# Reading the interface between a minibinder and FliW

The starting design is a 63-residue minibinder, with an N-terminal loop followed by two helices. It lies against the flagellar assembly factor FliW from an unclassified member of candidate division Zixibacteria.

Target sequence: MRITSLKFGEIDVPEDKIVLMAKPILGFENLKRYCIVEREDCAPFLWFQSLDDPTIVFIIVNPLYFYSEYRIEVNPKEVEELHISDVRAVETYVIVTIPSEPSQMTVNLQGPLLINTETRLAKQMVLANSEYGVKHYLLSDIERSEEPVEADAELQPVYSR

Starting binder: MRFRLRGGERSYEAFAEALLDLLDAVAEASGDMSPEERREYAEALYRLKERLRRWLRRRRRRR

The predicted pose of the binder on its target:
């Protein structure tokens, strides 16, 4: 599949790399097909490019790079549409928002993006009853933290009892 | 899909450096901004990058 991304120009996306949203990102309910664009100079940040609207791209990152205590507790029914066979194949990302004043950049810790890498199905969760906010200021964690980030850590869903 | 930190470091220092690179990449895609908006963003970005560079220098010395 070939599209002209507003950000990246022409990109050619193999069909086996297309991510399909089983539950769309809030506010973008008409956008169901995405791909992940990796730029070597932006690792570990990823670009989640819409294939349905080439002008729309999200910046996403594994939250364990800056929030080592991040945990996801979900009812198995909440992720049933992802068709999870192996929880280790599920990747977790949070959406980064960089406003016009970039020092106020935030991540949405309450609404993580789960991607099952085996089925290529994805879903934005709403972590009900969590202490996580939708506007978590990223720089406050960085500048105040002294703890190492676990680079090889995998964030996996914890099923509720 | 998994990924690793660039350079193998497990630290907020490595993440802050990646953030500087991201901010540059975001600035490159300023086609939607007016010339004045781009100038204002560039000034804010410069101040933020200097703040992060200063933080990185202090953190390296604390080791």
């Amino acid at each position: 599949m070939r599209i002209t991304s507003l950000k990246f120009g022409e990109i050619d996306v193999p069909e086996d790399k297309i991510v399909l949203m089983a539950k769309p990102i809030l506010g973008f309910e008409n956008l169901k097909r995405y791909c992940i664009v990796e730029r070597e100079d932006c690792a570990p940040f990823l670009w989640f490019q819409s294939l349905d609207d080439p002008t729309i791209v999200f910046i996403i990152v594994n939250p364990l790079y800056f929030y080592s205590e991040y945990r996801i507790e979900v009812n198995p029914k909440e992720v049933e549409e992802l068709h999870i066979s192996d929880v280790r194949a599920v990747e977790t990302y949070v959406i980064v928002t960089i406003p016009s004043e970039p020092s106020q950049m935030t991540v949405n810790l309450q609404g993580p993006l789960l991607i099952n890498t085996e089925t290529r199905l994805a879903k934005q969760m709403v972590l009900a009853n969590s202490e996580y906010g939708v506007k978590h200021y990223l720089l406050s964690d960085i500048e105040r933290s002294e703890e190492p980030v676990e680079a090889d850590a995998e964030l996996q869903p914890v099923y509720s009892r | 899909m998994r990924f690793r930190l660039r350079g193998g470091e497990r630290s907020y220092e490595a993440f802050a450096e990646a953030l500087l690179d991201l901010l540059d990449a975001v600035a490159e895609a300023s086609g939607d901004m007016s010339p004045e908006e781009r100038r204002e963003y560039a000034e804010a970005l410069y101040r933020l990058k200097e703040r992060l560079r200063r933080w990185l220098r202090r953190r390296r010395r604390r080791r």

The binder's first helix sets Phe15, Leu19 and Leu22 on a hydrophobic target surface around Phe45, Trp47 and Phe66. Its second helix runs past the target's Pro102 and Glu143. Every structure and outcome here comes from computational prediction, and none is measured. Each mutant is built on the best design so far and compared with it.

## The first helix and the N-terminal loop

What does R4K+F15Y do to complex formation? It is predicted to be disfavoured. The binder's Arg4, in the loop, only grazes the target, whereas its Phe15 nestles among the target's Phe45, Tyr65, Phe66, Leu138 and Ile142. The mutant cannot be placed reliably. A hydroxyl may be costly in such oily surroundings, though the two mutations are not separated.

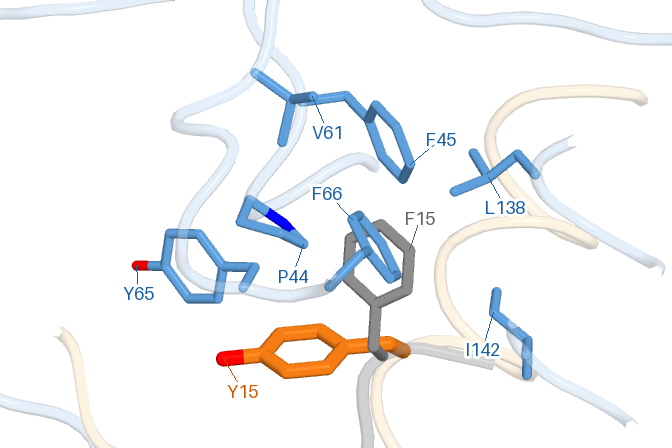
F15Y near the target's Phe45, Tyr65 and Phe66, with the old side chain gray, the new one orange and target residues blue. In every panel, a dashed line is a polar contact in that particular model; a bond that most other predictions lack is treated as absent in the text.

Is R4L at least as good as the best design so far? Yes, it is a predicted match. The binder's Leu4 touches the target's Val158 and forms a backbone hydrogen bond with Gln156. These contacts bring no evident advantage, and the starting design stays.

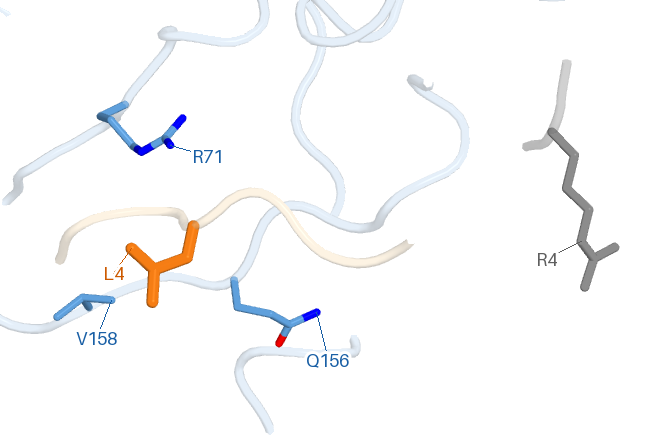
R4L beside the target's Gln156 and Val158, with the old binder laid onto the new pose.

Which way does affinity move with F15Y+L22I? Downward, in the prediction, and the binding position becomes uncertain. The binder's Leu22 had rested on the target's Phe45, Trp47 and Ile59, and β-branched isoleucine may suit that helical site less well. Tyr15 recurs here, which casts suspicion on its hydroxyl without isolating it.

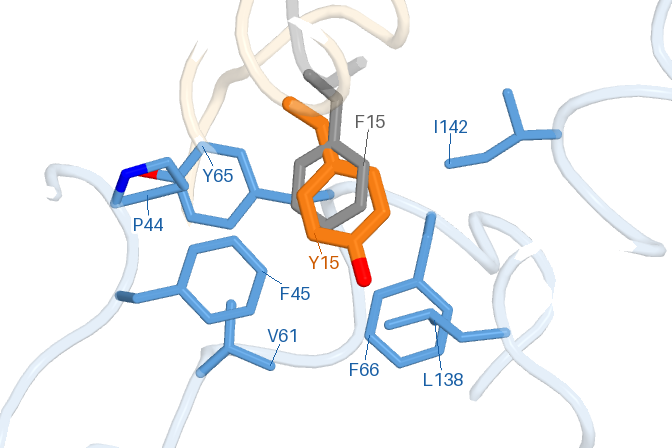
F15Y among the target's Phe45, Phe66 and Leu138.

Is R6K better, worse or a tie? A predicted tie. The binder's Arg6, in the loop, merely brushes the target's Ala43, and lysine keeps the charge without making a lasting contact. There seems little to lose here, and the mutation is not kept.

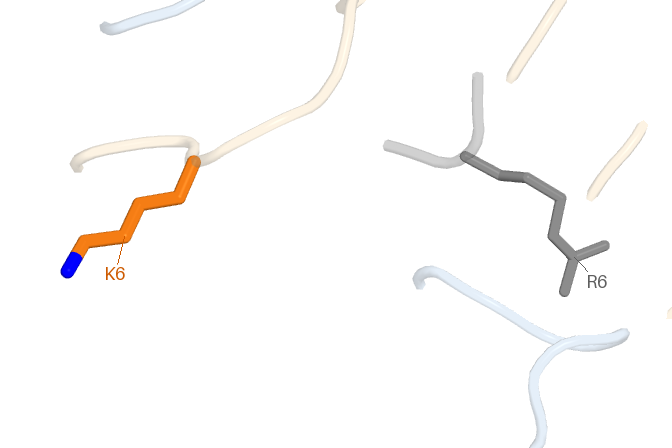
R6K with the old binder laid onto the new pose and no target residue close enough to draw.

How does M1Q+R4E+D21A+L22Q affect complex formation? It is predicted to be strongly disfavoured, and no dependable pose emerges. The binder's Met1, Arg4 and Asp21 had little or no contact with the target. A polar glutamine replacing Leu22 against the target's Phe45, Trp47 and Ile59 is thus the likeliest cause, though unproven.

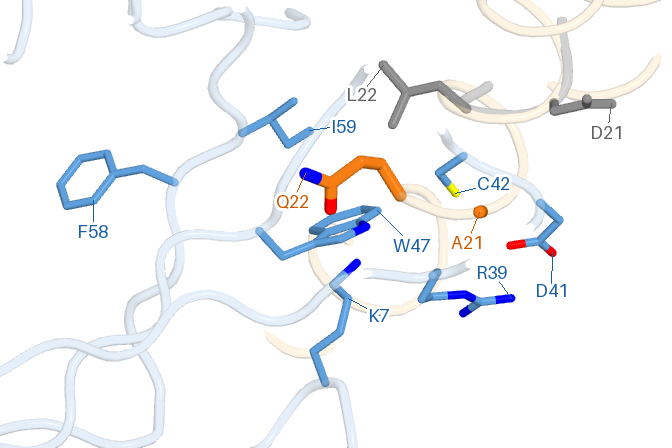
L22Q and D21A near the target's Asp41, Trp47 and Ile59, with the mutant laid onto the earlier pose.

## The hydrophobic face and its charged rim

Does L19V+W55F hold its own against the best design so far? Yes, the prediction is level, so nothing is carried forward. In the binder's first helix, Val19 still reaches the target's Phe45 and Met105. In the second, Trp55 lay against the target's Ile142 and Glu143, while Phe55 only skims Ile142. Smaller hydrophobic side chains appear tolerable in this combination.

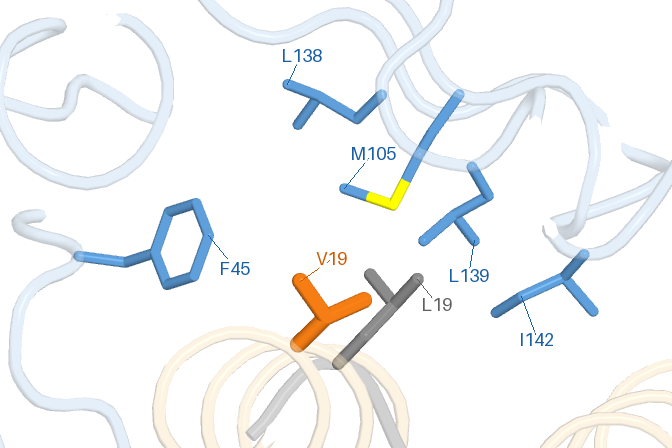
L19V near the target's Phe45, Met105 and Leu138.

Where does affinity go with L5F+E28K? It is expected to stay put. The binder's loop residue 5 leaves the target's Tyr65 and Ala151, and reversing the charge at helix position 28 removes a salt bridge to the target's Arg39. The pose shifts, so these contacts may be dispensable or compensated. Neither mutation is kept.

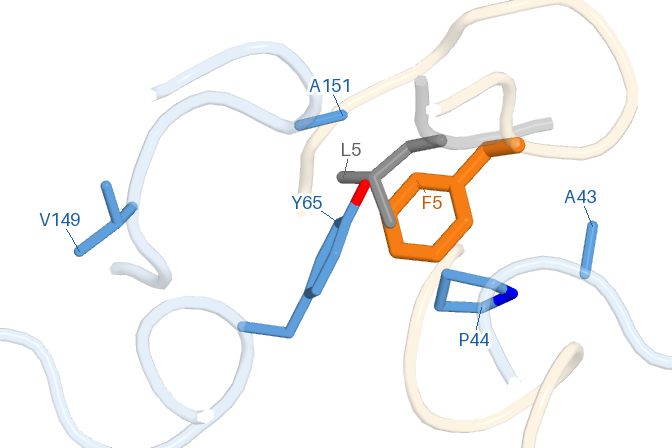
L5F near the target's Tyr65 and Ala151.

How would you rank L22P+E28D+L48F+R62M? Far worse, by prediction, with no trustworthy placement. Proline lacks a backbone NH and probably disrupts the binder's first helix where it meets the target's Trp47. Phe48 also adds bulk where leucine met the target's Pro102, and the changes at 28 and 62 put salt bridges to the target's Arg39 and Glu146 at risk. The blame cannot be apportioned.

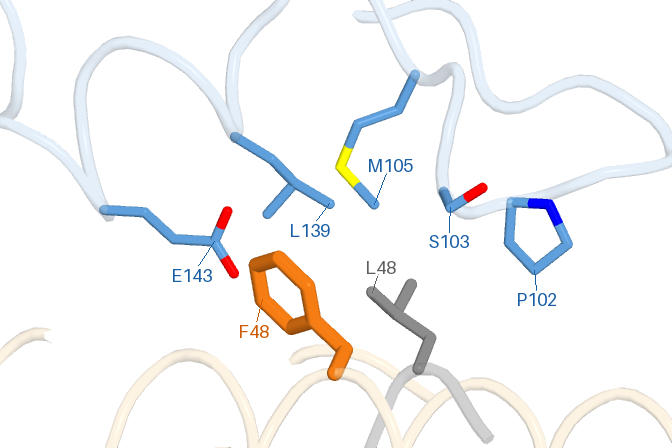
L48F near the target's Pro102, Ser103 and Leu139, with the mutant laid onto the earlier pose.

What follows for complex formation from A16K+D21F? It is predicted to be disfavoured, and the pose is left unresolved. Both sites lie in the binder's first helix, where Ala16 had no stable target contact and Asp21 only grazed the target's Asp41 and Cys42. Larger side chains might crowd their surroundings, but the contacts do not explain the result.

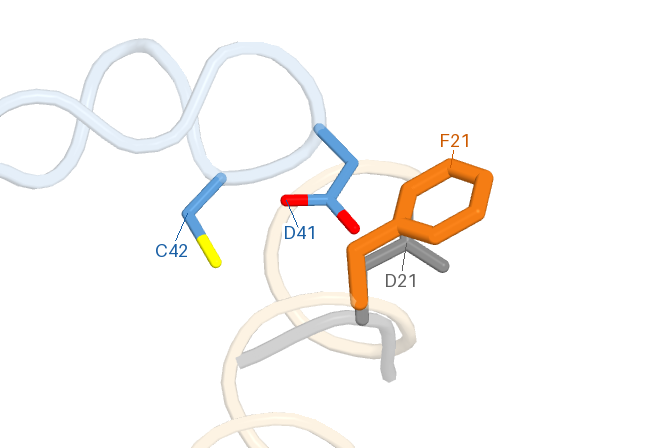
D21F beside the target's Asp41 and Cys42.

Can F3L+R4F+E28R+L48M keep pace with the best design so far? Yes, it is computed to match it, without replacing it. In a shifted pose, the binder's Leu3 lies against the target's Val74 and Leu114, where Phe3 had touched Asn62, and its Phe4 finds no partner. The binder's Arg28 pairs with the target's Asp41 instead of Arg39, suggesting that this rim accepts either charge. Its Met48 preserves leucine's contacts.

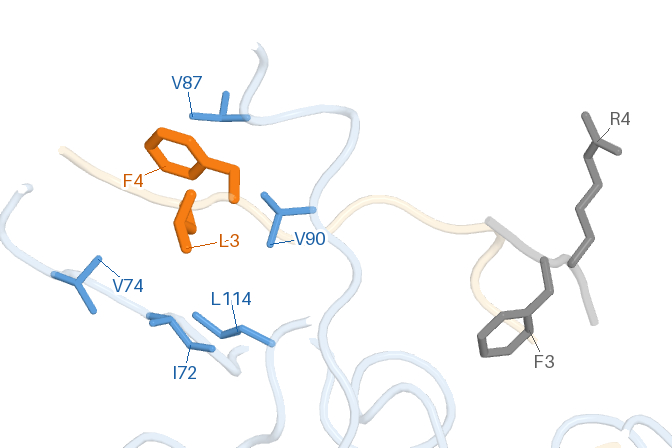
F3L and R4F near the target's Ile72, Val74 and Leu114, with the old binder laid onto the new pose.

## The helix ends and neighbouring loop

In which direction does A29L take affinity? Upward, according to the prediction. At the end of the binder's first helix, alanine reached only the target's Lys7, while leucine also reaches Phe8 and Trp47. The longer nonpolar side chain plausibly covers aromatic surface that a methyl group could not. This mutant becomes the best design so far.

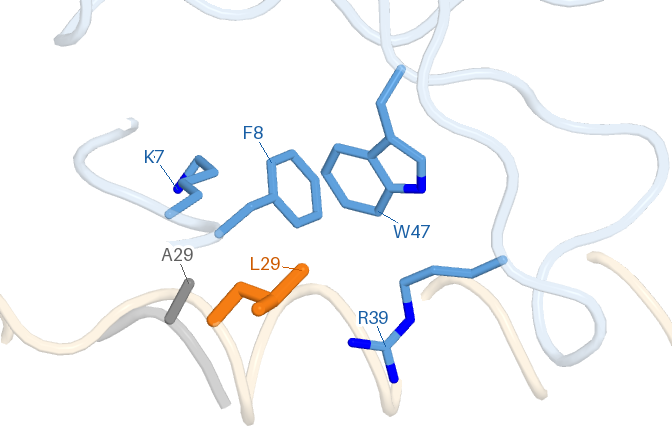
A29L beside the target's Lys7, Phe8 and Trp47.

Does E9W+L23Y come out better, worse or level? Worse, as predicted by the model. The binder's Trp9 lies against the target's Tyr65 and hydrogen-bonds to its backbone, where glutamate hardly touched. Tyr23, in the binder's first helix, keeps leucine's contacts with the target's Ile98 and Met105 and adds a hydrogen bond to the Pro102 backbone. Although the binder's Leu19 loses the target's Leu138, the contacts give no clear explanation.

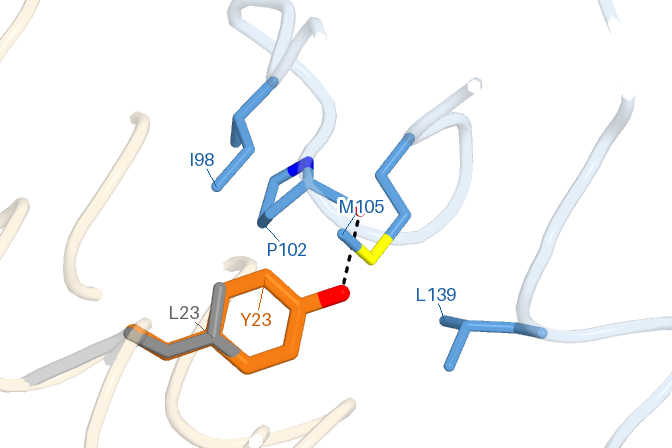
L23Y near the target's Ile98, Pro102 and Met105.

What becomes of complex formation with E9P+A42I? It is predicted to be favoured. The binder's Pro9 settles against the target's Tyr65, and its Phe3 gains the target's Val74 and Ile84. Position 42, in the binder's second helix, has no stable target contact before or after. Proline may steady the loop, but neither mutation is tested alone. Both are carried forward.

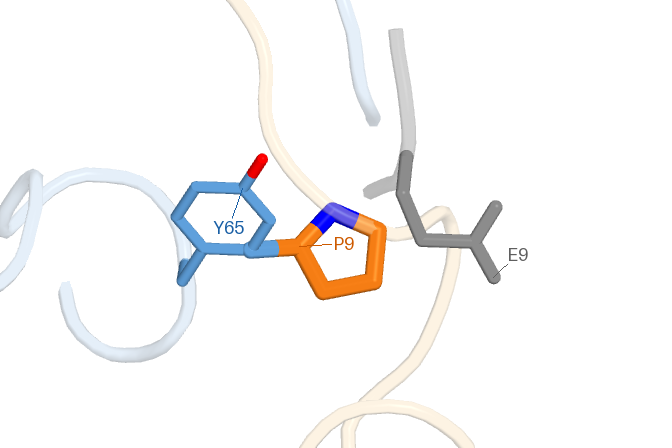
E9P beside the target's Tyr65.

Does R4Y+P9S+L22A+L45F measure up to the best design so far? Yes, it is a predicted equal, and is not adopted. The binder loses Arg4's salt bridge to the target's Glu154 and Pro9's contact with Tyr65. Its Ala22 touches the target's Cys42 instead of the aromatic patch, while its Phe45 adds the target's Ile98 to Pro102. Leu22 is therefore replaceable here, perhaps because the shifted pose and larger residue 45 compensate.

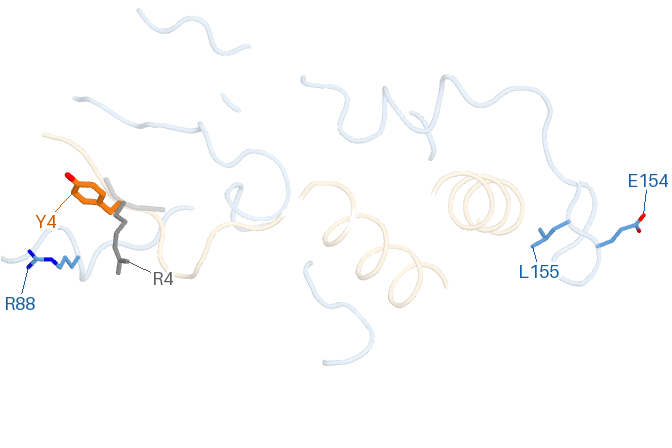
R4Y near the target's Arg88 and Glu154.

## The second helix and the loop contacts

How does affinity respond to M1S+Y12K+L19V+Y41W? It is predicted to rise. The binder's Trp41, in the second helix, spans the target's loop from Ile98 to Pro102, where tyrosine met only Ser100 and Pro102. Its Val19 stays on the target's Phe45. Meanwhile, the binder's Ser1 gives up backbone hydrogen bonds and Lys12 gives up tyrosine's hold on the target's Phe66. The broader ring at 41 is a plausible contributor, but the pose shifts and no mutation is isolated. All four are kept.

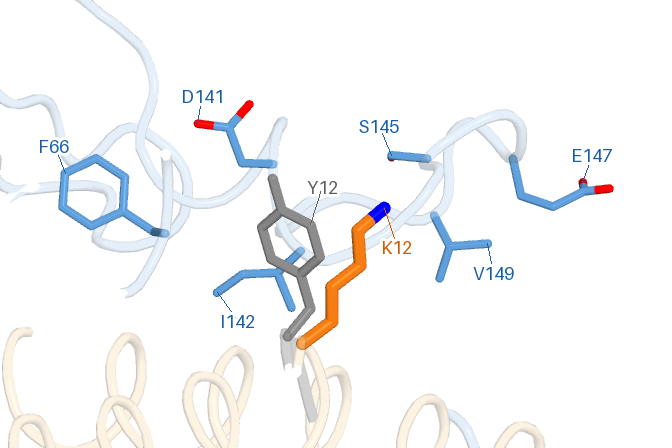
Y12K near the target's Phe66, Asp141 and Ile142.

Where does F3Y+R10L+V19I+W55F rank? It is predicted to be worse. The binder's Phe3 sat among the target's Val74, Val79, Ile84 and Val87, and Tyr3 loses them all, possibly because its hydroxyl suits that nonpolar pocket poorly. The binder's Leu10 and Ile19 add target contacts, including Pro44 and Met105 respectively, and its Phe55 keeps tryptophan's. That points toward position 3 without proving it responsible.

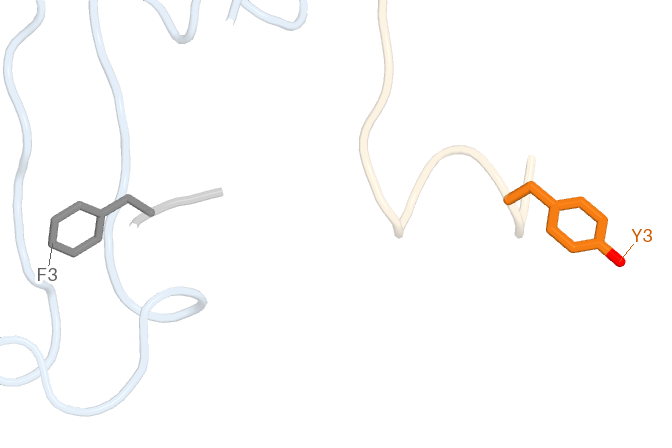
F3Y with the old binder laid onto the new pose and no target residue close enough to draw.

How does complex formation fare with R4M+L23I+L45V+Y46D? It is predicted to be strongly disfavoured. The binder's Met4 and Ile23 touch the target's Glu154 and Met105 respectively, but its shorter Val45 scarcely reaches Pro102. The pose shifts, and the binder's Asp32 loses its salt bridge to the target's Lys7. Position 46 has no stable target contact either way, though valine and aspartate, both poor helix formers, may together unsettle the second helix.

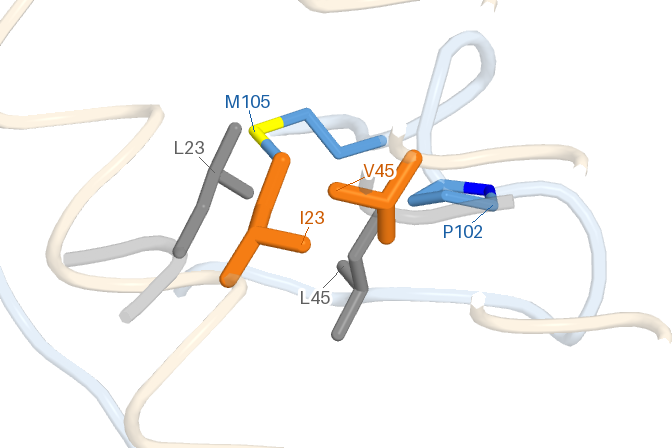
L23I and L45V near the target's Pro102 and Met105.

Is L52K a match for the best design so far? No, it is predicted to fall short. In the binder's second helix, Leu52 only brushed the target's Glu143. Lysine meets the target's Ile142 without forming a salt bridge, and the binder's Leu29 loses the target's Lys7. Leucine may help hold the helices together, a role that a charged residue would fill poorly.

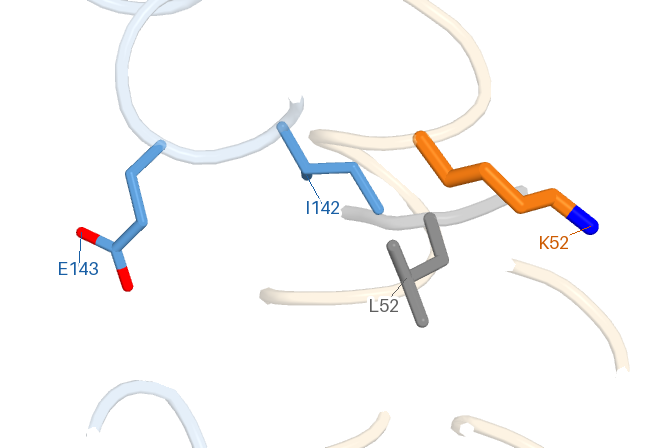
L52K beside the target's Ile142 and Glu143.

## The whole interface

The best design overall carries M1S+E9P+Y12K+L19V+A29L+Y41W+A42I. It is predicted to bind far better than the start, with a confidently modelled interface.

Final binder: SRFRLRGGPRSKEAFAEAVLDLLDAVAELSGDMSPEERREWIEALYRLKERLRRWLRRRRRRR

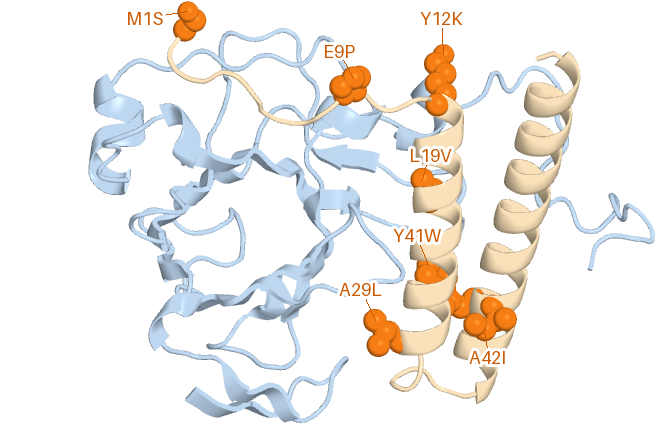
The final complex, with the target pale blue, the binder pale orange and side chains that differ from the start as orange spheres.

The predictions favour a nonpolar face on the binder's first helix: phenylalanine at 15, leucine or valine at 19, and leucine at 22 and 29, covering the target from Phe66 and Phe45 across to Trp47 and Phe8. Leu29 is the only gain traced to a single mutation. The binder's loop does well with Phe3 in the pocket around the target's Val74, while positions 4 and 6 tolerate some variation. On the second helix, Trp41, Leu45 and Leu48 surround the target's Pro102, and Arg51 and Trp55 meet its Glu143.

The predictions discourage lysine at binder position 52. Less certainly, because these came with other mutations, they discourage tyrosine at 3 or 15, glutamine or proline at 22, and valine at 45 paired with aspartate at 46. Overall, they favour well-fitted hydrophobic side chains on intact helices over simply adding contacts.